Designing a minibinder for an Actinomycetes polyketide cyclase/dehydrase/lipid transport protein

The target is a polyketide cyclase/dehydrase/lipid transport protein from Actinomycetes.

Target sequence: MVDLRLPVRSLRLERIINASVQECFDLSLSVDAHTASMGLSDERAISGVTSGTMKMGESGTWHARHFGLPFRMMSMITAFERPTRFVDEQTRGPFRFGWHEHTLEAQESGATLMVDRVEFKSSLAPLGTTADRVVLDKYMHNLLRQRNDWLKVALAG

Starting binder: YTEEDRESAKRIAELKEKYKAEAKRLIEEEGFSKNEAIDYLRKKYGNDPDDEDVNIALMLVIHDLLN

Folding the sequences together gives this model.
């Protein structure tokens, strides 16, 4: 008997960044910026787009450590609407499915409202416990928060 | 989910039970602290970034031991 209603997990993060939508959009797609933001971690781009800015249909593979354990992750840009929206999808990595929408809205102050929506299926979906899935959700949320905190500092005047 | 997804989830569950049992033995029979057991398992099994099932199973065991 197959459970066809295995849940897709959802996370949402909002942040105001004191920079234009164009600056936020372009920095969010920069492989160089991502590598710089993780200078104390073992995270690095190892194939695909390894420098510069990612564009529609481009992919990248990253090596990273989580809980001291090594992982290899591959993602691709599957929607690209400069400067207000892009989507990346995990095509290889620690989740069965990963979909990450980035939206950017200009504010009257000149700042940008960035919204991250992440949808994923846990590697544990058929057999995993609810507690194990919560662990993975919390971990993903913390990674997104760290990235957005870095972007805010990098772009802030 | 695919047949590959189902097989991987089964393997992760089996590895989780194996590593949990090994951690329990290290702690109860060999006098390891929780952190020493975690370090032992990470060193013994957690070296291959391409073996995601092992690394996910270890991550879950590590979390369980610390909580």
């Amino acid at each position: 008997m197959v459970d066809l209603r295995l849940p897709v997990r959802s996370l949402r993060l909002e942040r105001i960044i004191n920079a234009s939508v164009q600056e936020c959009f372009d920095l969010s797609l920069s492989v160089d910026a991502h590598t710089a933001s993780m200078g104390l971690s073992d995270e690095r781009a190892i194939s695909g787009v390894t420098s510069g800015t990612m564009k529609m249909g481009e992919s990248g593979t990253w090596h990273a450590r989580h809980f001291g354990l090594p992982f290899r992750m591959m993602s691709m840009i599957t929607a690209f609407e400069r400067p207000t929206r892009f989507v990346d999808e995990q095509t290889r990595g620690p989740f069965r499915f990963g979909w990450h929408e980035h939206t950017l809205e200009a504010q009257e102050s000149g700042a940008t409202l960035m919204v991250d929506r992440v949808e994923f299926k846990s590697s544990l979906a058929p057999l995993g416990t609810t507690a194990d899935r919560v662990v993975l959700d919390k971990y993903m949320h913390n990674l997104l928060r760290q990235r957005n905190d870095w972007l805010k500092v990098a772009l802030a005047g | 989910y695919t047949e590959e997804d189902r097989e991987s989830a089964k393997r992760i569950a089996e590895l989780k039970e194996k590593y949990k049992a090994e951690a329990k033995r290290l702690i109860e029979e060999e006098g390891f602290s929780k952190n020493e057991a975690i370090d032992y398992l990470r060193k013994k099994y957690g070296n291959d970034p391409d073996d995601e099932d092992v690394n996910i199973a270890l991550m879950l065991v590590i979390h369980d031991l610390l909580n």

All structures and binding outcomes here are computed predictions, not laboratory measurements.

1. With p.Glu52Tyr in place, the binder is predicted to far outperform the starting design. Glu52, in the binder's third helix, reaches only the target's Gly93. Tyrosine lies against Phe71, Arg72, Arg92, Gly93 and Pro94 and hydrogen-bonds to the Arg72 backbone. A broad ring with a polar tip seems well suited to this partly greasy, partly charged patch. This mutant becomes the parent.

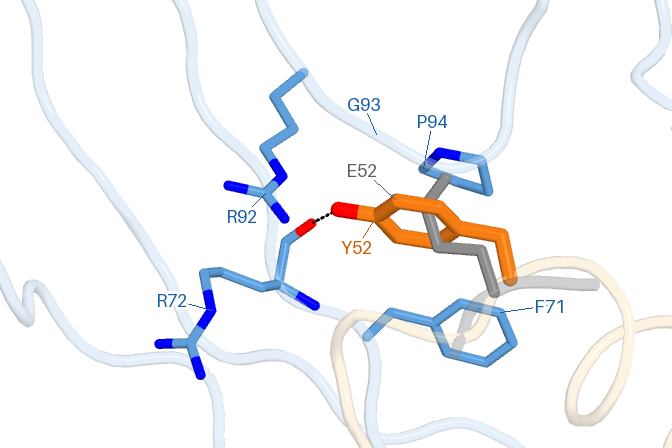
p.Glu52Tyr beside target Phe71, Arg72, Arg92, Gly93 and Pro94, with the old side chain gray, the new one orange and target residues blue. Each close-up shows one of several predicted models, with close polar atoms joined by dashes; only those that persist from model to model count as bonds in the text.

2. The p.Asn47Lys/p.Met59Arg mutant's predicted affinity is far lower than the parent's. It has no reliable bound structure, so its contacts are unknown. In the parent, Asn47 only grazes target Pro70, while Met59 rests against Phe67 and Leu136. Burying a charge between those hydrophobic residues could be costly, though this pair cannot separate the two mutations.

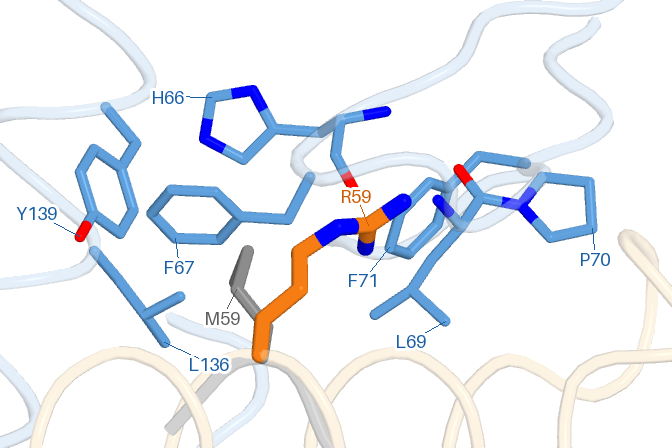
p.Met59Arg, overlaid on the parent's pose, near target Phe67, Leu69, Phe71 and Leu136.

3. Incorporating p.Tyr52Gly is expected to reduce affinity sharply. Glycine keeps none of the tyrosine's steady contacts, and binder Asp50 loses its salt bridge to target Arg92. Removing the ring probably leaves the patch uncovered, and glycine may also loosen the helix.

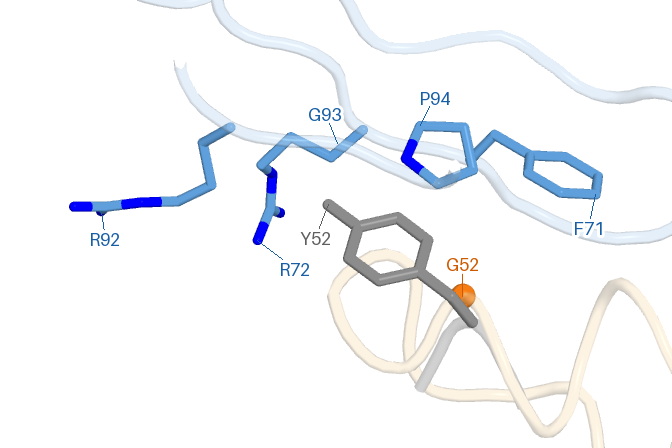
p.Tyr52Gly beside target Phe71, Arg72, Arg92, Gly93 and Pro94.

4. With p.Met59Val/p.His63Ile, the binder outperforms the parent in the prediction. Valine keeps Met59's contact with target Phe67 and trades Leu136 for Leu69 and Phe71. One helical turn along, isoleucine meets Phe67, Asp132, Val135 and Leu136, where histidine met only Val135. The two branched, nonpolar side chains appear to fit this largely hydrophobic surface better as a pair. Both carry forward.

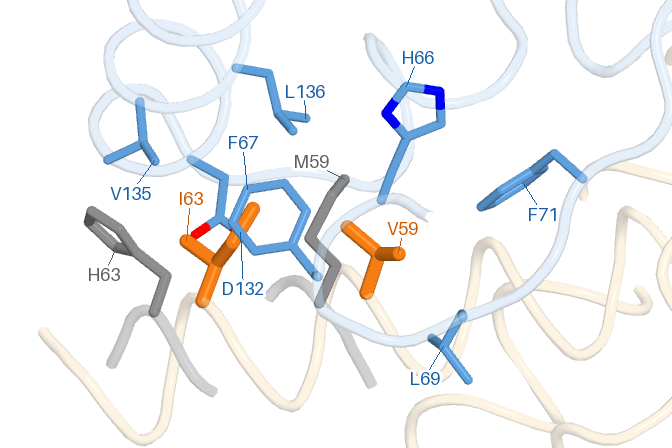
p.Met59Val/p.His63Ile against target Phe67, Leu69, Phe71, Asp132, Val135 and Leu136.

5. Compared with the parent, p.Arg42Glu has lower computed affinity. Arg42, in the binder's second helix, hydrogen-bonds to the backbone of target Phe67. Glutamate still touches Gly68 and Leu69 but loses that bond, plausibly because it cannot donate a hydrogen to a backbone carbonyl. Arginine stays.

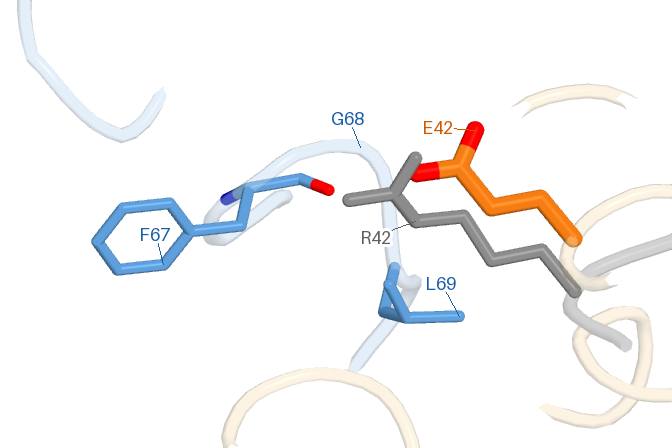
p.Arg42Glu near target Phe67, Gly68 and Leu69.

6. Introducing p.Ile56Leu should leave predicted affinity about the same. Leucine keeps the contact with target Leu124 and adds Phe71 and Pro94, but binder Val59 loses touch with Leu69. Either hydrophobic isomer seems to serve, and the parent keeps isoleucine.

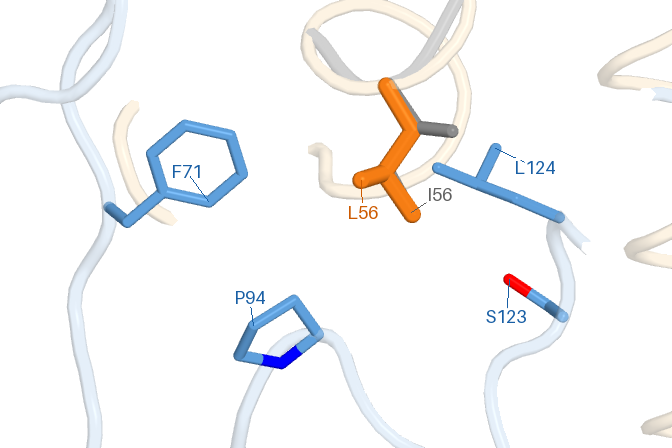
p.Ile56Leu among target Phe71, Pro94 and Leu124.

7. Carrying p.Gly46Tyr, the binder is predicted to fall far short of the parent, and no trustworthy complex emerges. Gly46 sits in a binder loop that skims target Leu69 and Pro70. There may be no room for a ring, or the loop may need a backbone shape that glycine adopts most easily.

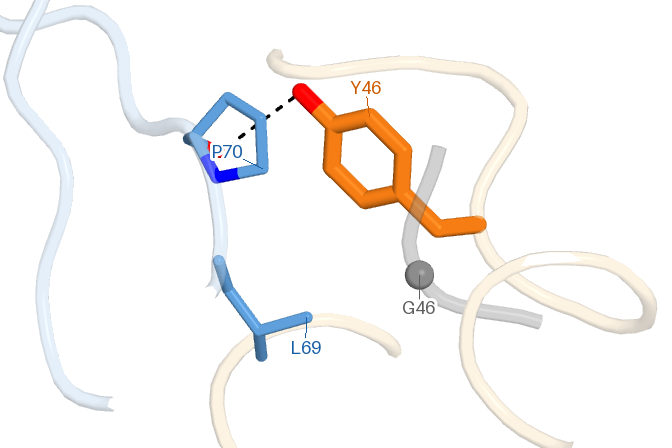
p.Gly46Tyr next to target Leu69 and Pro70.

8. The modelled affinity of p.Lys16Arg/p.Gly46Ser is lower than the parent's. In the binder's first helix, arginine replaces lysine's hydrogen bond to the target Leu127 backbone with a salt bridge to Asp132. Ser46 brushes Leu69 and Pro70 much as glycine does, while binder Asn55 loses contact with Leu69. A loop that prefers glycine would fit both mutants at position 46, but Arg16 could also be responsible here.

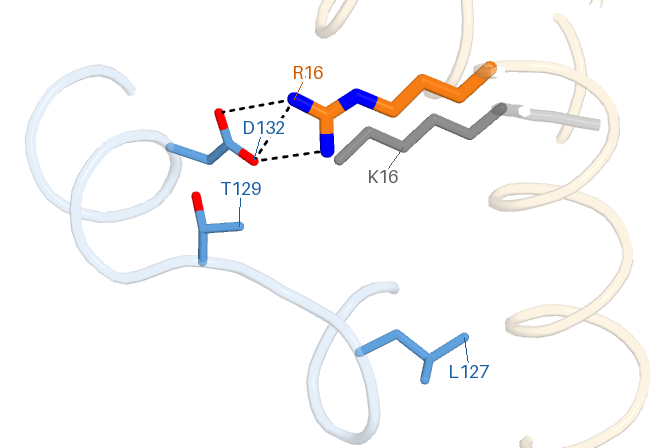
p.Lys16Arg near target Leu127, Thr129 and Asp132.

9. Adding p.Ala9Tyr is expected to leave affinity essentially unchanged. Alanine, in the first helix, hardly reaches target Leu127, whereas tyrosine spreads over Leu4, Leu6, Ser123 and Pro126. Binder Tyr1 and Ile62 meanwhile lose their respective contacts with Arg96 and Phe67. Covering more surface here brings no evident net gain, and alanine stays.

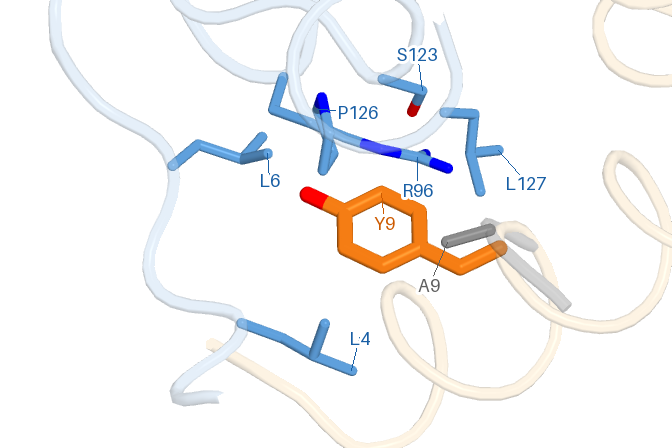
p.Ala9Tyr near target Leu4, Leu6, Ser123, Pro126 and Leu127.

10. With p.Lys16Ser/p.Tyr52Lys, the binder is predicted to underperform the parent. Serine gives up the hydrogen bond to the target Leu127 backbone. Lys52 only grazes Phe71 and Gly93, losing the ring's snug fit and its bond to Arg72, and it brings positive charge near two target arginines. Either mutation could hurt, though the glycine mutant already suggests that losing Tyr52 is costly.

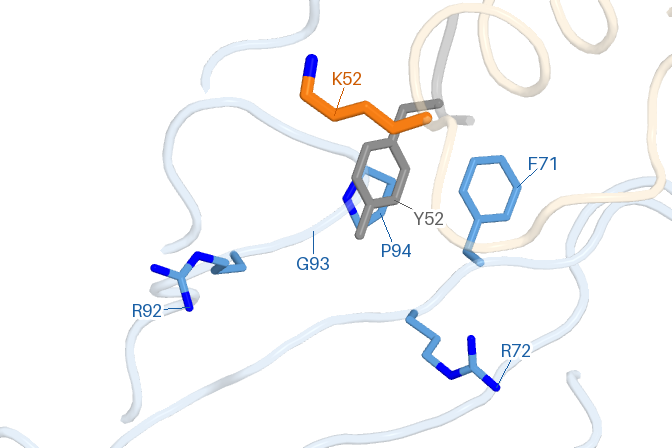
p.Tyr52Lys beside target Phe71, Arg72, Arg92, Gly93 and Pro94.

11. For p.Asp5Glu, computed affinity is about the same as the parent's. The longer acid still leans on target Arg96 but no longer forms aspartate's salt bridge with it. That bridge, near the start of the binder's first helix, may contribute little. The parent retains Asp5.

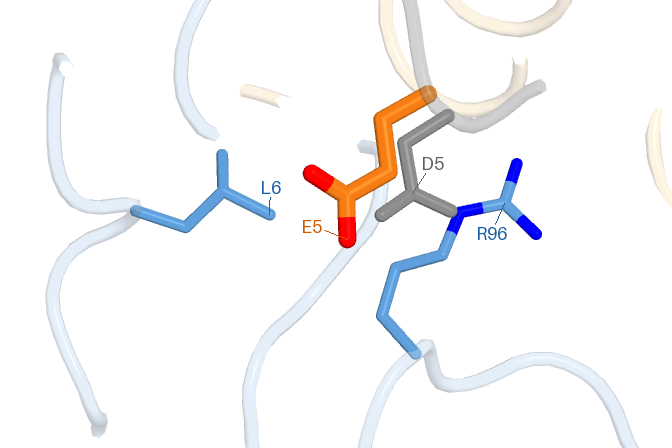
p.Asp5Glu near target Leu6 and Arg96.

12. Incorporating p.Tyr1Ala/p.Asp64Glu is predicted to boost affinity. Alanine drops the terminal tyrosine's contacts with target Arg5 and Arg96. At the binder's other end, Glu64 now rests against target Asp132, although the two negative charges remain close. The longer side chain may let its charge find a better position, but the contacts do not clearly explain the gain or assign it to either mutation. This pair joins the parent.

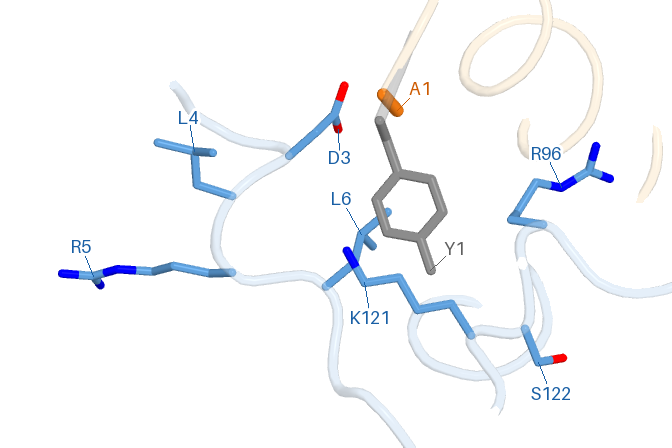
p.Tyr1Ala near target Arg5, Leu6 and Arg96.

13. With p.Lys18Ile/p.Ile62Tyr in place, the binder roughly matches the parent in predicted binding. Position 18 makes no lasting target contact as either lysine or isoleucine. Tyr62, in the third helix, touches target Phe67 just as isoleucine does. Neither mutation is kept.

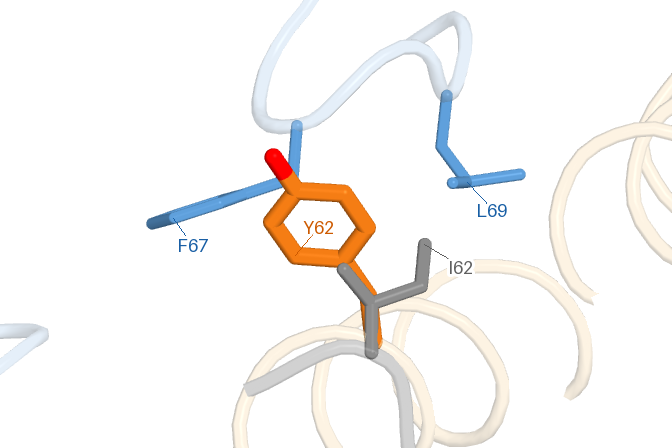
p.Ile62Tyr, from the double mutant, near target Phe67 and Leu69.

14. On its own, p.Ile62Tyr gives about the same modelled affinity as the parent. The larger ring finds no partner beyond target Phe67, so Ile62 stays. This also suggests that the previous mutant hides no trade-off between its two mutations.

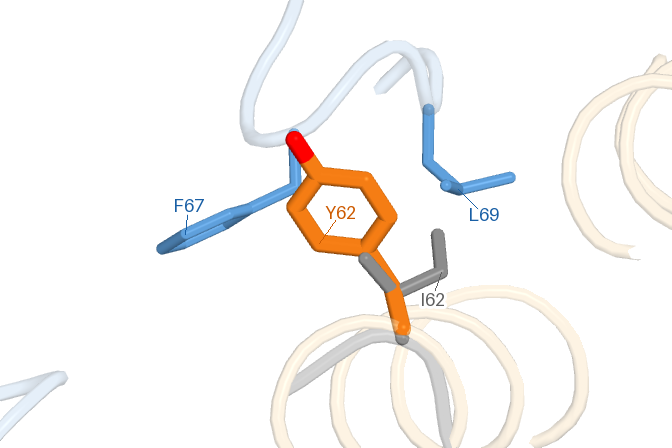
p.Ile62Tyr alone, near target Phe67 and Leu69.

15. Introducing p.Tyr52Trp/p.Ile63Tyr is expected to reduce affinity. Tryptophan keeps the hydrogen bond to the target Arg72 backbone and touches Arg92, but loses Phe71. Tyr63 retains Phe67 and Val135 while losing Asp132 and Leu136. Binder Lys16 also swaps its bond to Leu127 for a salt bridge with Asp132. The bulkier side chains may sit less snugly, though their separate effects are unknown. The parent stands.

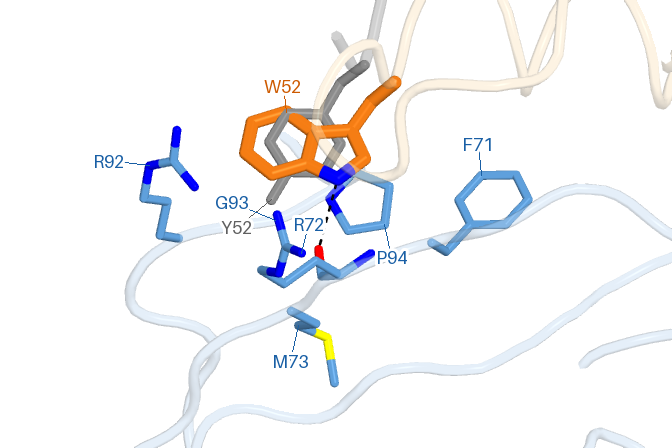
p.Tyr52Trp beside target Phe71, Arg72, Arg92, Gly93 and Pro94.

16. The p.Asn47Lys/p.Ile62Tyr mutant's predicted affinity is about level with the parent's, and it is not adopted. Lys47 only skims target Pro70, like asparagine, and Tyr62 again meets Phe67. Since Lys47 is tolerated here, Arg59 is the likelier cause of the drop in mutant 2, although that mutant has a different parent.

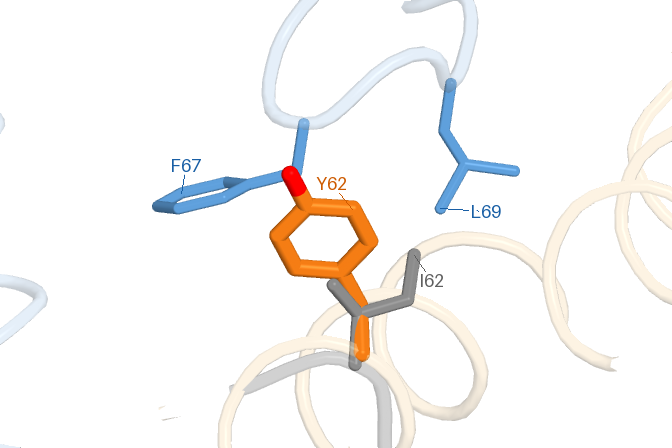
p.Ile62Tyr, from the mutant that also carries p.Asn47Lys, near target Phe67 and Leu69.

The best design overall is mutant 12, which differs from the start by p.Tyr1Ala/p.Glu52Tyr/p.Met59Val/p.His63Ile/p.Asp64Glu. It is predicted to bind far better than the starting design, with a confidently modelled interface.

Final binder: ATEEDRESAKRIAELKEKYKAEAKRLIEEEGFSKNEAIDYLRKKYGNDPDDYDVNIALVLVIIELLN

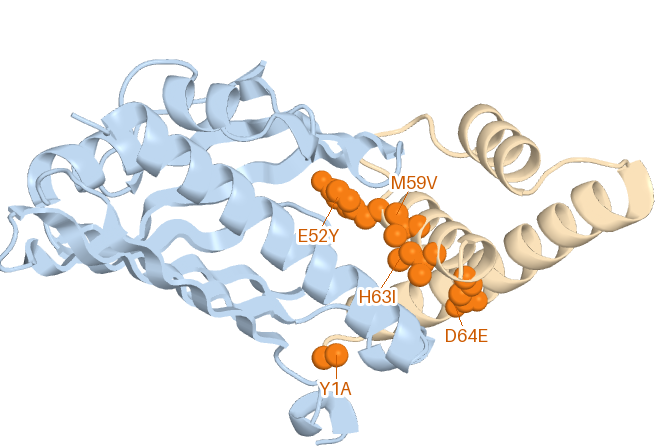
The whole final complex, with the target pale blue, the binder pale orange and side chains that differ from the start shown as orange spheres.

For this target, the predictions favor an interface built around the binder's third helix. Position 52 does best with tyrosine, which covers target Phe71, Gly93 and Pro94 and bonds to the Arg72 backbone. Compact hydrophobic residues, Val59 and Ile63 together, suit the surface formed by target Phe67, Leu69, Phe71, Val135 and Leu136. Position 56 accepts isoleucine or leucine, and position 62 isoleucine or tyrosine.

Around this core, the models favor a hydrogen-bond donor at binder position 42, where arginine reaches the target Phe67 backbone, and glycine at 46. Ala1 and Glu64 are favored as a pair. The best design also keeps Lys16 bonded to the target Leu127 backbone and Asp50 paired with Arg72 and Arg92, though neither is tested alone.

The predictions argue against glycine at binder position 52, tyrosine at 46 and glutamate at 42. With less certainty, they also disfavor a charge at 59, lysine at 52, and enlarging 52 and 63 together. Extra contacts alone, as at positions 9 and 56, do not ensure a better predicted binder.